Scientist: One target valine is ringed by side chains from both antibody chains. It lies on a helix of a bacterial coiled coil domain-containing protein, and the binder is an Fv.

The target sequence is: MKEMKAAYVAKMEAQVAEWGAKLKQMKAKAEKAAAQGRLEYQQKLAQVRADEKHEQARRKLDELKVAGEERWEALKSGVEGAWNELKKTVDSTKIE

The starting design is: VH: QITLKESGPTLVKPTQTLTLTCTVSGFSLTSNNVHWIRQPPGKALEWLGVIMSYGFKAYNAAFMSRLTITKDNSKNQVVLTMNNMDPVDTATYYCARDGGGGLPFDYWGQGTLVTVSS VL: DIQMTQSPSSLSASVGDRVTITCKASQDIYNNLAWYQQKPGKAPKLLIYDASNRHTGVPDRFSGSGYGTDFTFTISSLQPEDIATYFCQQDRLAPFTFGQGTKLEIK

Co-folded model of the target and the binder:
């Protein structure tokens, strides 16, 4: 039971870190595009939303780590929701 | 420079409520988490709870019925309230900042000894 | 709760000796283990985080290793100023828990 919780947190930490790295790469591309005058307003808005969803996912994971057992299932559901929102937002925030 | 400092009464009587204030400097409470940890004389440290930058709170189950942590971001203050004090609650109380992202406690206050006796 | 068991509870060593302290977790905590030094009347000082990383300003003689449940803290050459109690702490899951400590004396 406790070992399953630690393993779940480790899995989610790795996933959040992977998407954080993807977001950092996307930010670098957006900065290059902005310097070249090619970054559109809609892409700027999407980048801001991606940052917000990444922070939300990280916060939910931190809450899960500090929570007692009585709140675990509710907080786990929140982690999964924030993860799904992050994934959708990052997938829709592509800068060419 | 990052600092934390605990203040409050050093002597309380059994059944009374303890209120301690942690005053922080060199970092923002809107970007950092603050924990309370205590150490009974000659014993191991005990984690009491945390208040996160955005207001989420969590407490050690052993204390959560008696424990409240609050903060005022503009005053740089985090407040611990612990009800129904007992002589076994005699300890040095510390506030500490976590190192970010759930990392261990990288900055601690000097601590304040609270004695609970008649 | 994740329990942390330290050994030994105390030890005495000479200046220049290699000192080793162990810490065992009751379940897998990966590398989420820290070591602290606490001198009498003072707050703990973070020495090692993530099992093996020295915190800023910590001398090279302090090191840590381990993964999973078994962790080791080493002072490669004991100095007089190293008289203290040393604690491990897990930061995998709350409640964050500490070892009972190892009192180190120099003889």
């Amino acid at each position: 039971m406790k070992e399953m919780k630690a393993a779940y947190v480790a899995k989610m930490e790795a996933q959040v870190a992977e998407w954080g790295a993807k977001l950092k790469q996307m930010k670098a591309k957006a900065e290059k595009a902005a310097a070249q005058g090619r970054l559109e307003y809609q892409q700027k808005l999407a980048q801001v939303r991606a940052d917000e969803k990444h922070e939300q996912a990280r916060r939910k994971l931190d809450e899960l780590k500090v929570a007692g057992e009585e709140r675990w299932e509710a907080l786990k559901s929140g982690v999964e929701g924030a993860w799904n929102e992050l994934k959708k937002t990052v997938d829709s925030t592509k800068i060419e | 420079q990052i600092t934390l400092k605990e203040s409050g009464p050093t002597l309380v009587k059994p059944t009374q409520t303890l209120t301690l204030t942690c005053t922080v400097s060199g970092f923002s409470l809107t970007s950092n988490n603050v924990h309370w940890i205590r150490q009974p004389p000659g014993k191991a440290l005990e984690w009491l709870g945390v208040i996160m930058s955005y207001g989420f709170k969590a407490y050690n189950a052993a204390f959560m019925s008696r424990l409240t942590i609050t903060k005022d971001n503009s005053k740089n203050q985090v407040v611990l309230t612990m009800n129904n004090m007992d002589p076994v609650d005699t300890a040095t109380y510390y506030c500490a900042r976590d190192g970010g992202g759930g990392l261990p406690f990288d900055y601690w206050g000097q601590g304040t000894l609270v004695t609970v006796s008649s | 709760d994740i329990q942390m068991t330290q050994s030994p509870s105390s030890l005495s060593a000479s200046v220049g000796d290699r000192v080793t302290i162990t810490c065992k977790a009751s379940q897998d905590i990966y590398n989420n283990l820290a070591w602290y030094q606490q001198k009498p009347g003072k707050a703990p000082k973070l020495l090692i985080y993530d099992a093996s990383n020295r915190h800023t300003g910590v001398p090279d003689r302090f090191s840590g290793s381990g993964y999973g449940t078994d962790f080791t803290f080493t002072i490669s050459s004991l100095q007089p100023e190293d008289i203290a109690t040393y604690f491990c702490q897990q930061d995998r899951l709350a409640p964050f828990t500490f070892g009972q400590g190892t009192k180190l004396e120099i003889k």

Colleague: That is Val66, surrounded by H:Val50, H:Met52, H:Phe56, H:Ala58, L:Ala94 and L:Phe96. H: and L: mark the heavy and light chains, unprefixed residues are the target's, and numbering is sequential along each chain. All structures and outcomes here are computed rather than measured, so real binding may differ.

Scientist: Each round builds on the best design so far, the incumbent. Assume H:Y54Q/H:F56H is introduced. H:Tyr54 lies against Arg59 and Glu63, hydrogen-bonding to both, while H:Phe56 touches Glu63, Val66 and Leu75. Is binding predicted to drop?

Colleague: Yes, it's predicted to drop sharply, and no reliable placement emerges. Losing both large aromatic rings probably costs packing, though the two effects can't be separated. The starting design stays.

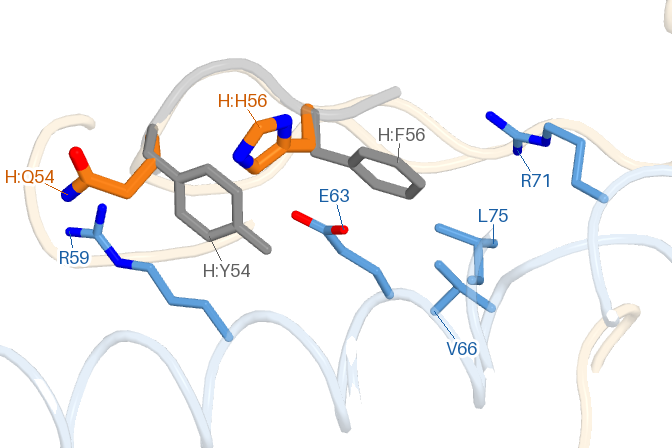
H:Y54Q/H:F56H laid onto the earlier pose, with old side chains gray, new ones orange, and target Arg59, Glu63, Val66, Arg71 and Leu75 blue. Dashes in these pictures mark polar contacts in a single prediction; the text goes by what most predictions agree on, which may be fewer bonds.

Scientist: H:Lys57 hydrogen-bonds to Arg71 through its backbone, and L:Phe96 rests on Val66. Does H:K57E/L:F96Y weaken the modelled interaction?

Colleague: Yes, it's predicted to weaken it greatly. The pose is too uncertain to show whether the charge reversal or the added hydroxyl is responsible.

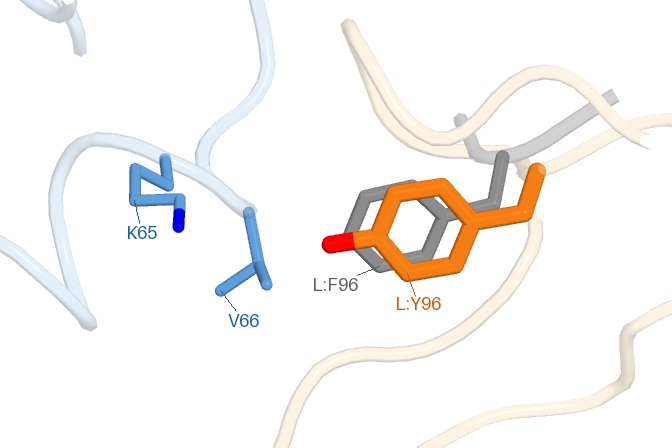
L:F96Y with target Lys65 and Val66.

Scientist: L:Asn32 has no stable contact. L:Arg92 touches Ala6 and Val9 and forms a salt bridge with Glu13, but sits near the positive Lys65. Does L:N32K/L:R92F improve predicted binding, or is it a liability?

Colleague: It improves predicted binding, and both mutations are kept. L:Phe92 covers Ala6, Val9 and Ala10, while L:Lys32 reaches Glu13, although it too is near Lys65. Plausibly the pair divides the work, with a ring for the small nonpolar side chains and a positive charge for the glutamate.

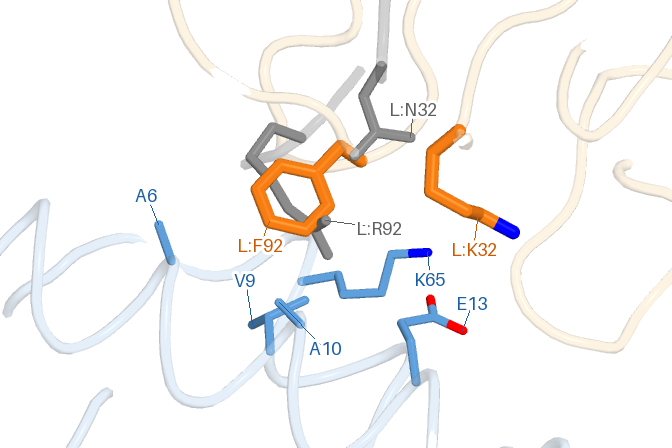
L:N32K/L:R92F with target Ala6, Val9, Ala10, Glu13 and Lys65.

Scientist: H:Gly101 in CDR-H3 grazes Arg58, and the backbone of L:Asp91 in CDR-L3 now hydrogen-bonds to Lys65. What does H:G101N/L:D91N do to binding?

Colleague: Nothing notable; predicted binding holds steady, and the incumbent stays. Each asparagine makes the same contact as its predecessor, which may explain the tie.

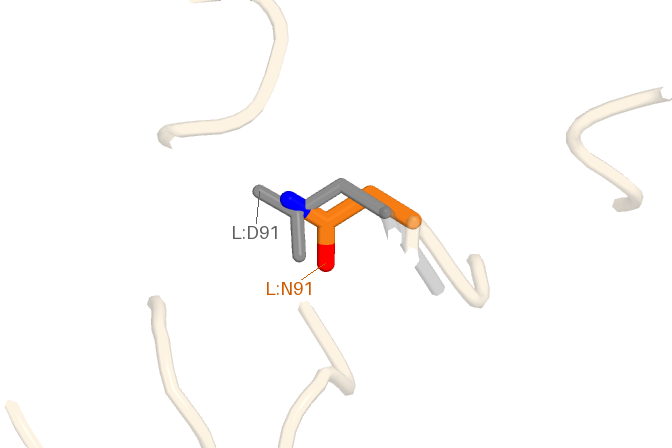
L:D91N, with no target residue close enough to draw.

Scientist: H:Gly102 skims Arg58, and L:Phe92 covers Ala6, Val9 and Ala10. Can the H:G102Y/L:F92W variant out-bind the incumbent?

Colleague: No, it's predicted to fall short. H:Tyr102 meets Asp62, and L:Trp92 gains Glu13 and Lys65 but leaves Ala6, while L:Asp91 loses its hydrogen bond. The added bulk may spoil the fit despite reaching further.

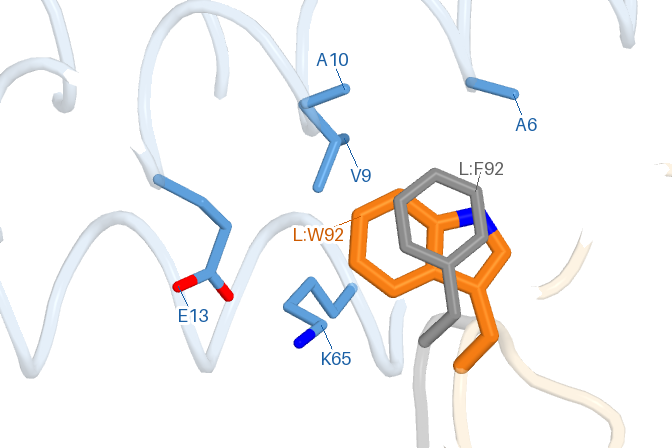
L:F92W with target Ala6, Val9, Ala10, Glu13 and Lys65.

Scientist: H:Asn32, in CDR-H1, makes no lasting target contact. Does H:N32Y render the binder less effective?

Colleague: No; it's expected to be equally effective, and isn't adopted. The tyrosine finds no steady partner either, so this position seems to lie outside the interface.

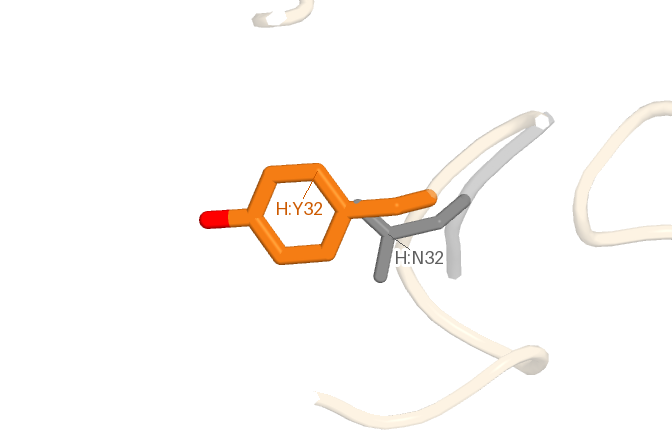
H:N32Y, with no target residue close enough to draw.

Scientist: Assume H:A58G/L:L93W is introduced. H:Ala58 touches Val66, and L:Leu93 touches Ala6, Val9 and Lys65. Is binding predicted to drop?

Colleague: No, it's predicted to rise, making this the incumbent. L:Trp93 keeps the leucine's partners and adds Lys2 and Lys5, while H:Gly58 only brushes Val66. A broad indole can lie along the hydrocarbon stems of lysines, which probably helps, though the glycine may contribute too.

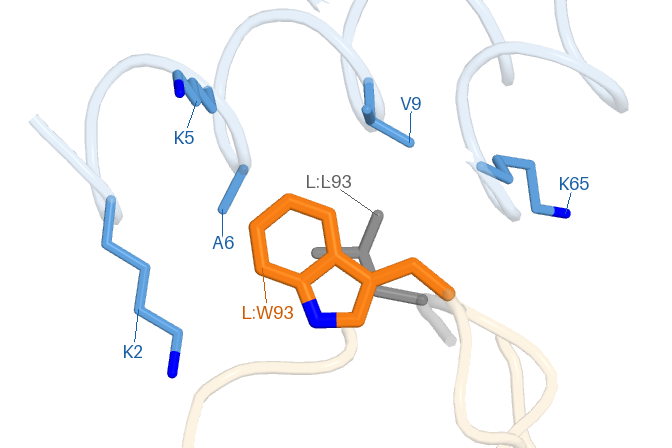
L:L93W with target Lys2, Lys5, Ala6, Val9 and Lys65.

Scientist: H:Tyr54 hydrogen-bonds to Glu63 and the Arg59 backbone, and H:Gly58 has that faint contact with Val66. Does H:Y54Q/H:G58L weaken the interaction?

Colleague: Yes, the computed interaction weakens severely, leaving no trustworthy pose. Both variants carrying H:Y54Q behave this way, which suggests the tyrosine matters, but the leucine could also crowd Val66.

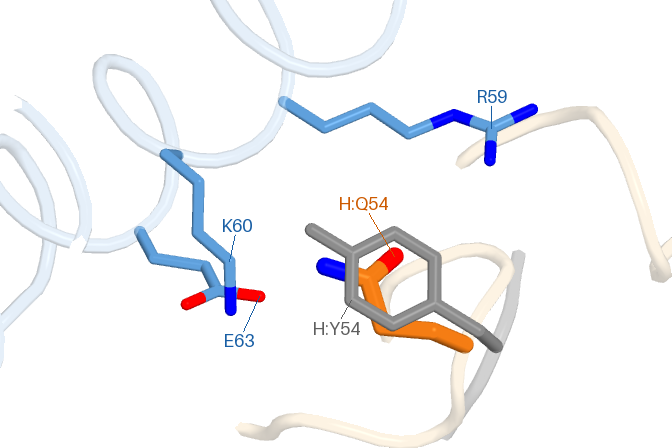
H:Y54Q laid onto the earlier pose, with target Arg59, Lys60 and Glu63.

Scientist: L:Asp91 still has its backbone hydrogen bond to Lys65. Does L:D91N alone improve binding, or is it a liability?

Colleague: It improves predicted binding and is carried forward. L:Asn91 scarcely contacts Lys65, and L:Lys32 no longer sits close to that like charge. Yet the same relief accompanies the tie with H:G101N/L:D91N, so the contacts don't fully explain the gain. The effect may depend on the other mutations present.

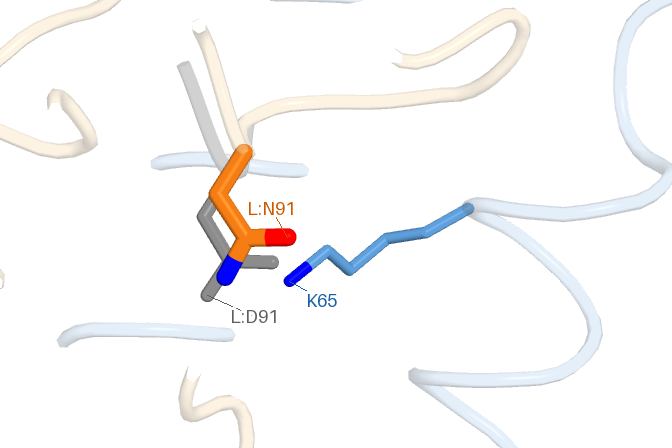
L:D91N with target Lys65.

Scientist: L:Phe96, in CDR-L3, sits against Val66. What does L:F96R do to binding?

Colleague: It weakens predicted binding. L:Arg96 finds no stable partner, and L:Trp93 trades Lys5 and Ala6 for Leu64, Gly68 and Glu69. A charged group is probably a poor substitute for a ring beside valine's methyl groups.

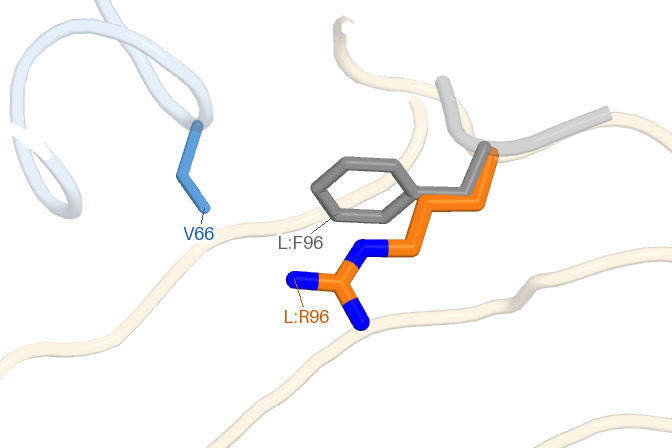
L:F96R with target Val66.

Scientist: In the incumbent, H:Phe56 of CDR-H2 lies on Glu63 and Ala67. Can the H:F56R variant out-bind it?

Colleague: No, it's predicted to fall far short. H:Arg56 forms a salt bridge with Glu63 but approaches the positive Arg71. Meanwhile H:Tyr54 loses Glu63 and H:Met52 loses Asp62. Repulsion and disturbed neighbours likely outweigh the new charge pair.

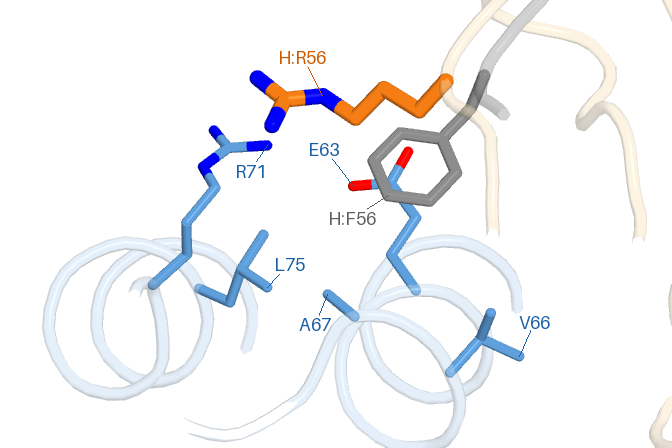
H:F56R with target Glu63, Val66, Ala67, Arg71 and Leu75.

Scientist: L:Phe92 and L:Trp93 together cover Lys2, Lys5, Ala6, Val9, Ala10 and Lys65. Does reverting them with L:F92R/L:W93L render the binder less effective?

Colleague: Yes, much less effective in the prediction. L:Arg92 touches Ala10 and hydrogen-bonds to the Ala6 backbone, and L:Leu93 retains only Ala6 and Lys65. Neither covers Val9, and L:Lys32 loses the salt bridge it has with Glu13 in the incumbent. The aromatic pair seems to suit this helix face better.

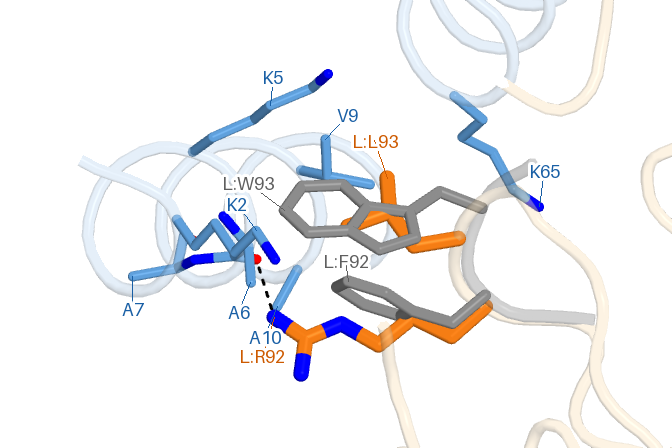
L:F92R/L:W93L with target Lys2, Lys5, Ala6, Val9, Ala10 and Lys65.

Scientist: L:Tyr30 in CDR-L1 touches Ala10, which L:Phe92 contacts along with Ala6 and Val9. Does L:Y30M/L:F92Y improve binding, or is it a liability?

Colleague: It's a major predicted liability. L:Met30 touches Ala10 and Glu13, and L:Tyr92 hydrogen-bonds to the backbones of Ala6 and Ala10. L:Lys32 again loses Glu13, which may cost more than those bonds return.

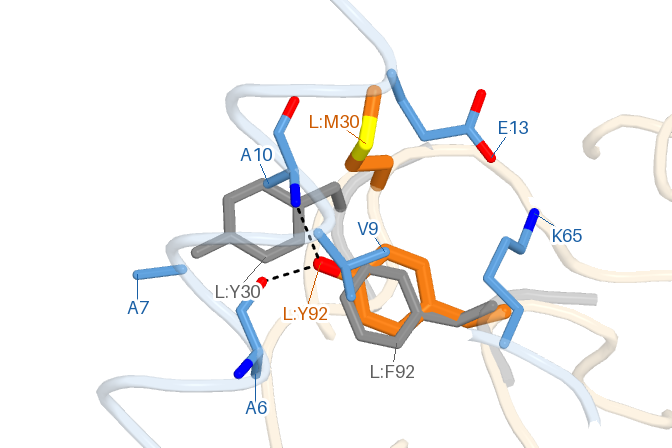
L:Y30M/L:F92Y with target Ala6, Val9, Ala10, Glu13 and Lys65.

Scientist: H:Gly102 now lies just within reach of Arg58, Asp62 and Lys65, and L:Tyr30 remains on Ala10. What does H:G102Q/L:Y30L do to binding?

Colleague: It greatly weakens modelled binding. H:Gln102 has no steady contact, while L:Leu30 touches Ala10 and Glu13. The contacts leave so large a drop unexplained; the heavy loop may need glycine's flexibility, or the light loop its tyrosine.

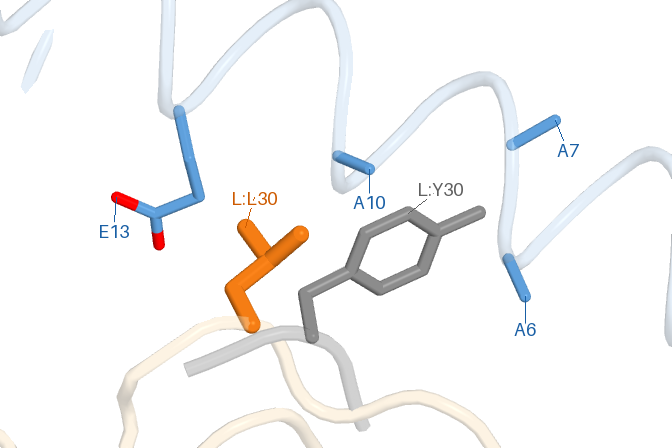
L:Y30L with target Ala6, Ala7, Ala10 and Glu13.

Scientist: Can L:F92Y alone, which adds a hydroxyl to the ring on Ala6, Val9 and Ala10, out-bind the incumbent?

Colleague: No, it's predicted to fall far behind. L:Tyr92 keeps those partners and hydrogen-bonds to the Ala6 and Ala10 backbones, but L:Lys32 loses its salt bridge and L:Trp93 leaves Ala6. Here the hydroxyl's effect is isolated. Helical backbone groups already bond to each other, so it probably earns little for shedding its water and unsettling its neighbours.

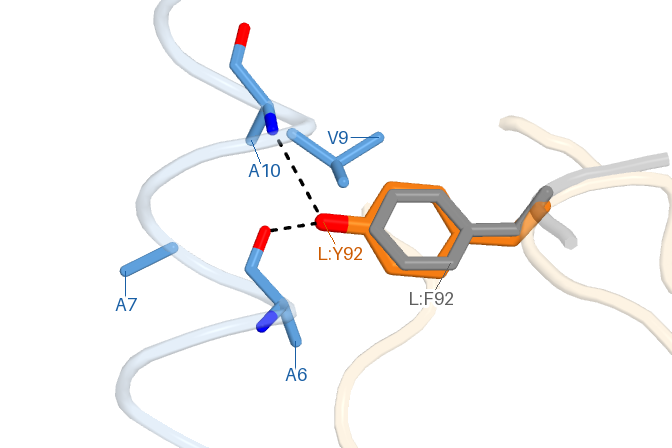
L:F92Y with target Ala6, Ala7, Val9 and Ala10.

Scientist: H:G102P/L:Y30W replaces the glycine skimming Arg58, Asp62 and Lys65, and the tyrosine on Ala10. Does it render the binder less effective?

Colleague: Yes, it's expected to be far less effective. L:Trp30 spreads over Ala10, Glu13 and Ala14, while H:Pro102 holds no contact. Proline may distort CDR-H3, but the contacts don't settle which mutation does the harm.

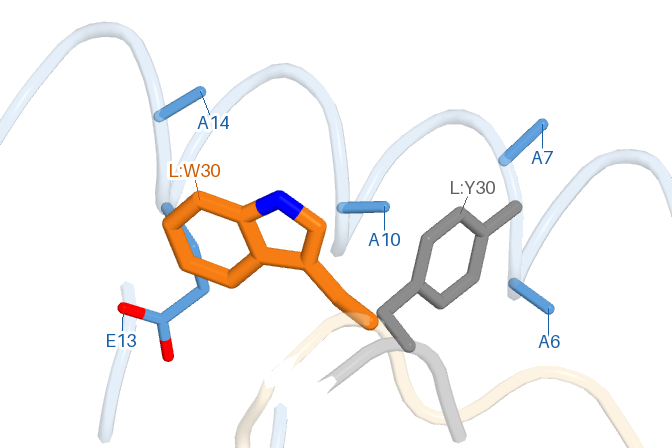
L:Y30W with target Ala6, Ala7, Ala10, Glu13 and Ala14.

Scientist: Assume H:G58V/L:F92D is introduced, replacing the glycine near Val66 and the ring on Ala6, Val9 and Ala10. Is binding predicted to drop?

Colleague: Yes, it's predicted to drop steeply, and the binder shifts position. H:Val58 meets Val66, but L:Asp92 makes only a backbone hydrogen bond to Lys5. L:Tyr30 leaves Ala10, and L:Lys32 stops packing against Glu13. A short, charged side chain probably can't settle on that nonpolar patch, though the valine may also drive the shift.

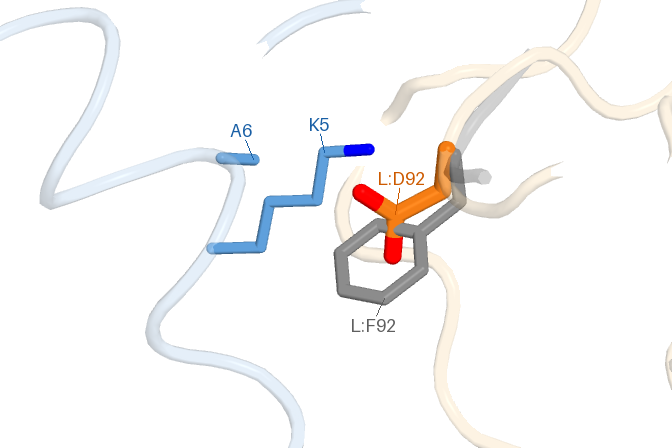
L:F92D, with the old binder laid onto the new pose, beside target Lys5 and Ala6.

Scientist: L:Lys32 pairs with Glu13, next to L:Phe92 on Ala6, Val9 and Ala10. Does L:K32N/L:F92Y weaken the interaction?

Colleague: Yes, the predicted interaction weakens greatly, with no dependable pose to inspect. L:F92Y is already costly alone, and removing the lysine offers no rescue.

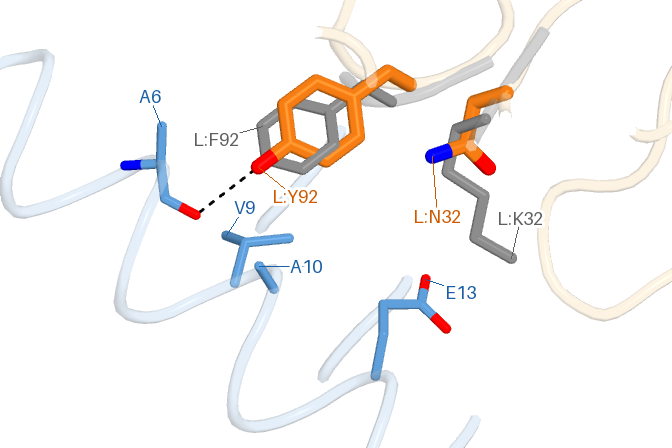
L:K32N/L:F92Y with target Ala6, Val9, Ala10 and Glu13.

Scientist: Which design comes out best overall?

Colleague: The one carrying H:A58G/L:N32K/L:D91N/L:R92F/L:L93W. It's predicted to bind far better than the start, with a confidently modelled interface.

Its sequence is: VH: QITLKESGPTLVKPTQTLTLTCTVSGFSLTSNNVHWIRQPPGKALEWLGVIMSYGFKGYNAAFMSRLTITKDNSKNQVVLTMNNMDPVDTATYYCARDGGGGLPFDYWGQGTLVTVSS VL: DIQMTQSPSSLSASVGDRVTITCKASQDIYNKLAWYQQKPGKAPKLLIYDASNRHTGVPDRFSGSGYGTDFTFTISSLQPEDIATYFCQQNFWAPFTFGQGTKLEIK

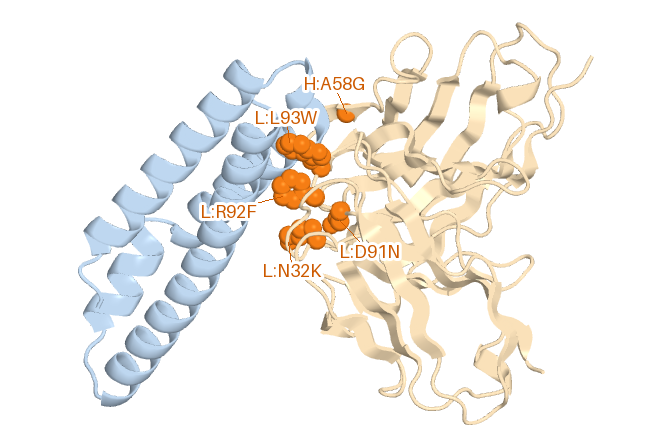
The whole final complex, with the target pale blue, the binder pale orange, and side chains that differ from the start as orange spheres.

Scientist: So what does this target want from a binder?

Colleague: The predictions favor nonpolar cover on two patches. Around Val66, that means H:Val50, H:Met52, L:Phe96 and L:Ala94, whose backbone bonds to that of Lys65. Alongside, they favor aromatics, with H:Tyr54 hydrogen-bonding to Glu63 and H:Phe56 lying on Glu63 and Ala67.

On the Ala6, Val9 and Ala10 patch, they favor the plain ring of L:Phe92, flanked by L:Tyr30 and by a broad L:Trp93 reaching the target's lysines. Positive charge fits at the edge, where L:Lys32 meets Glu13, and neutral L:Asn91 is preferred to aspartate in this setting.

They argue against arginine in place of H:Phe56 or L:Phe96, and against even a hydroxyl on L:Phe92. Replacing H:Tyr54, H:Gly58, H:Gly102 or L:Tyr30 also looks unfavorable, though that evidence comes only from paired mutations. Here, a new hydrogen bond or salt bridge is not expected to pay if it displaces the contacts around it.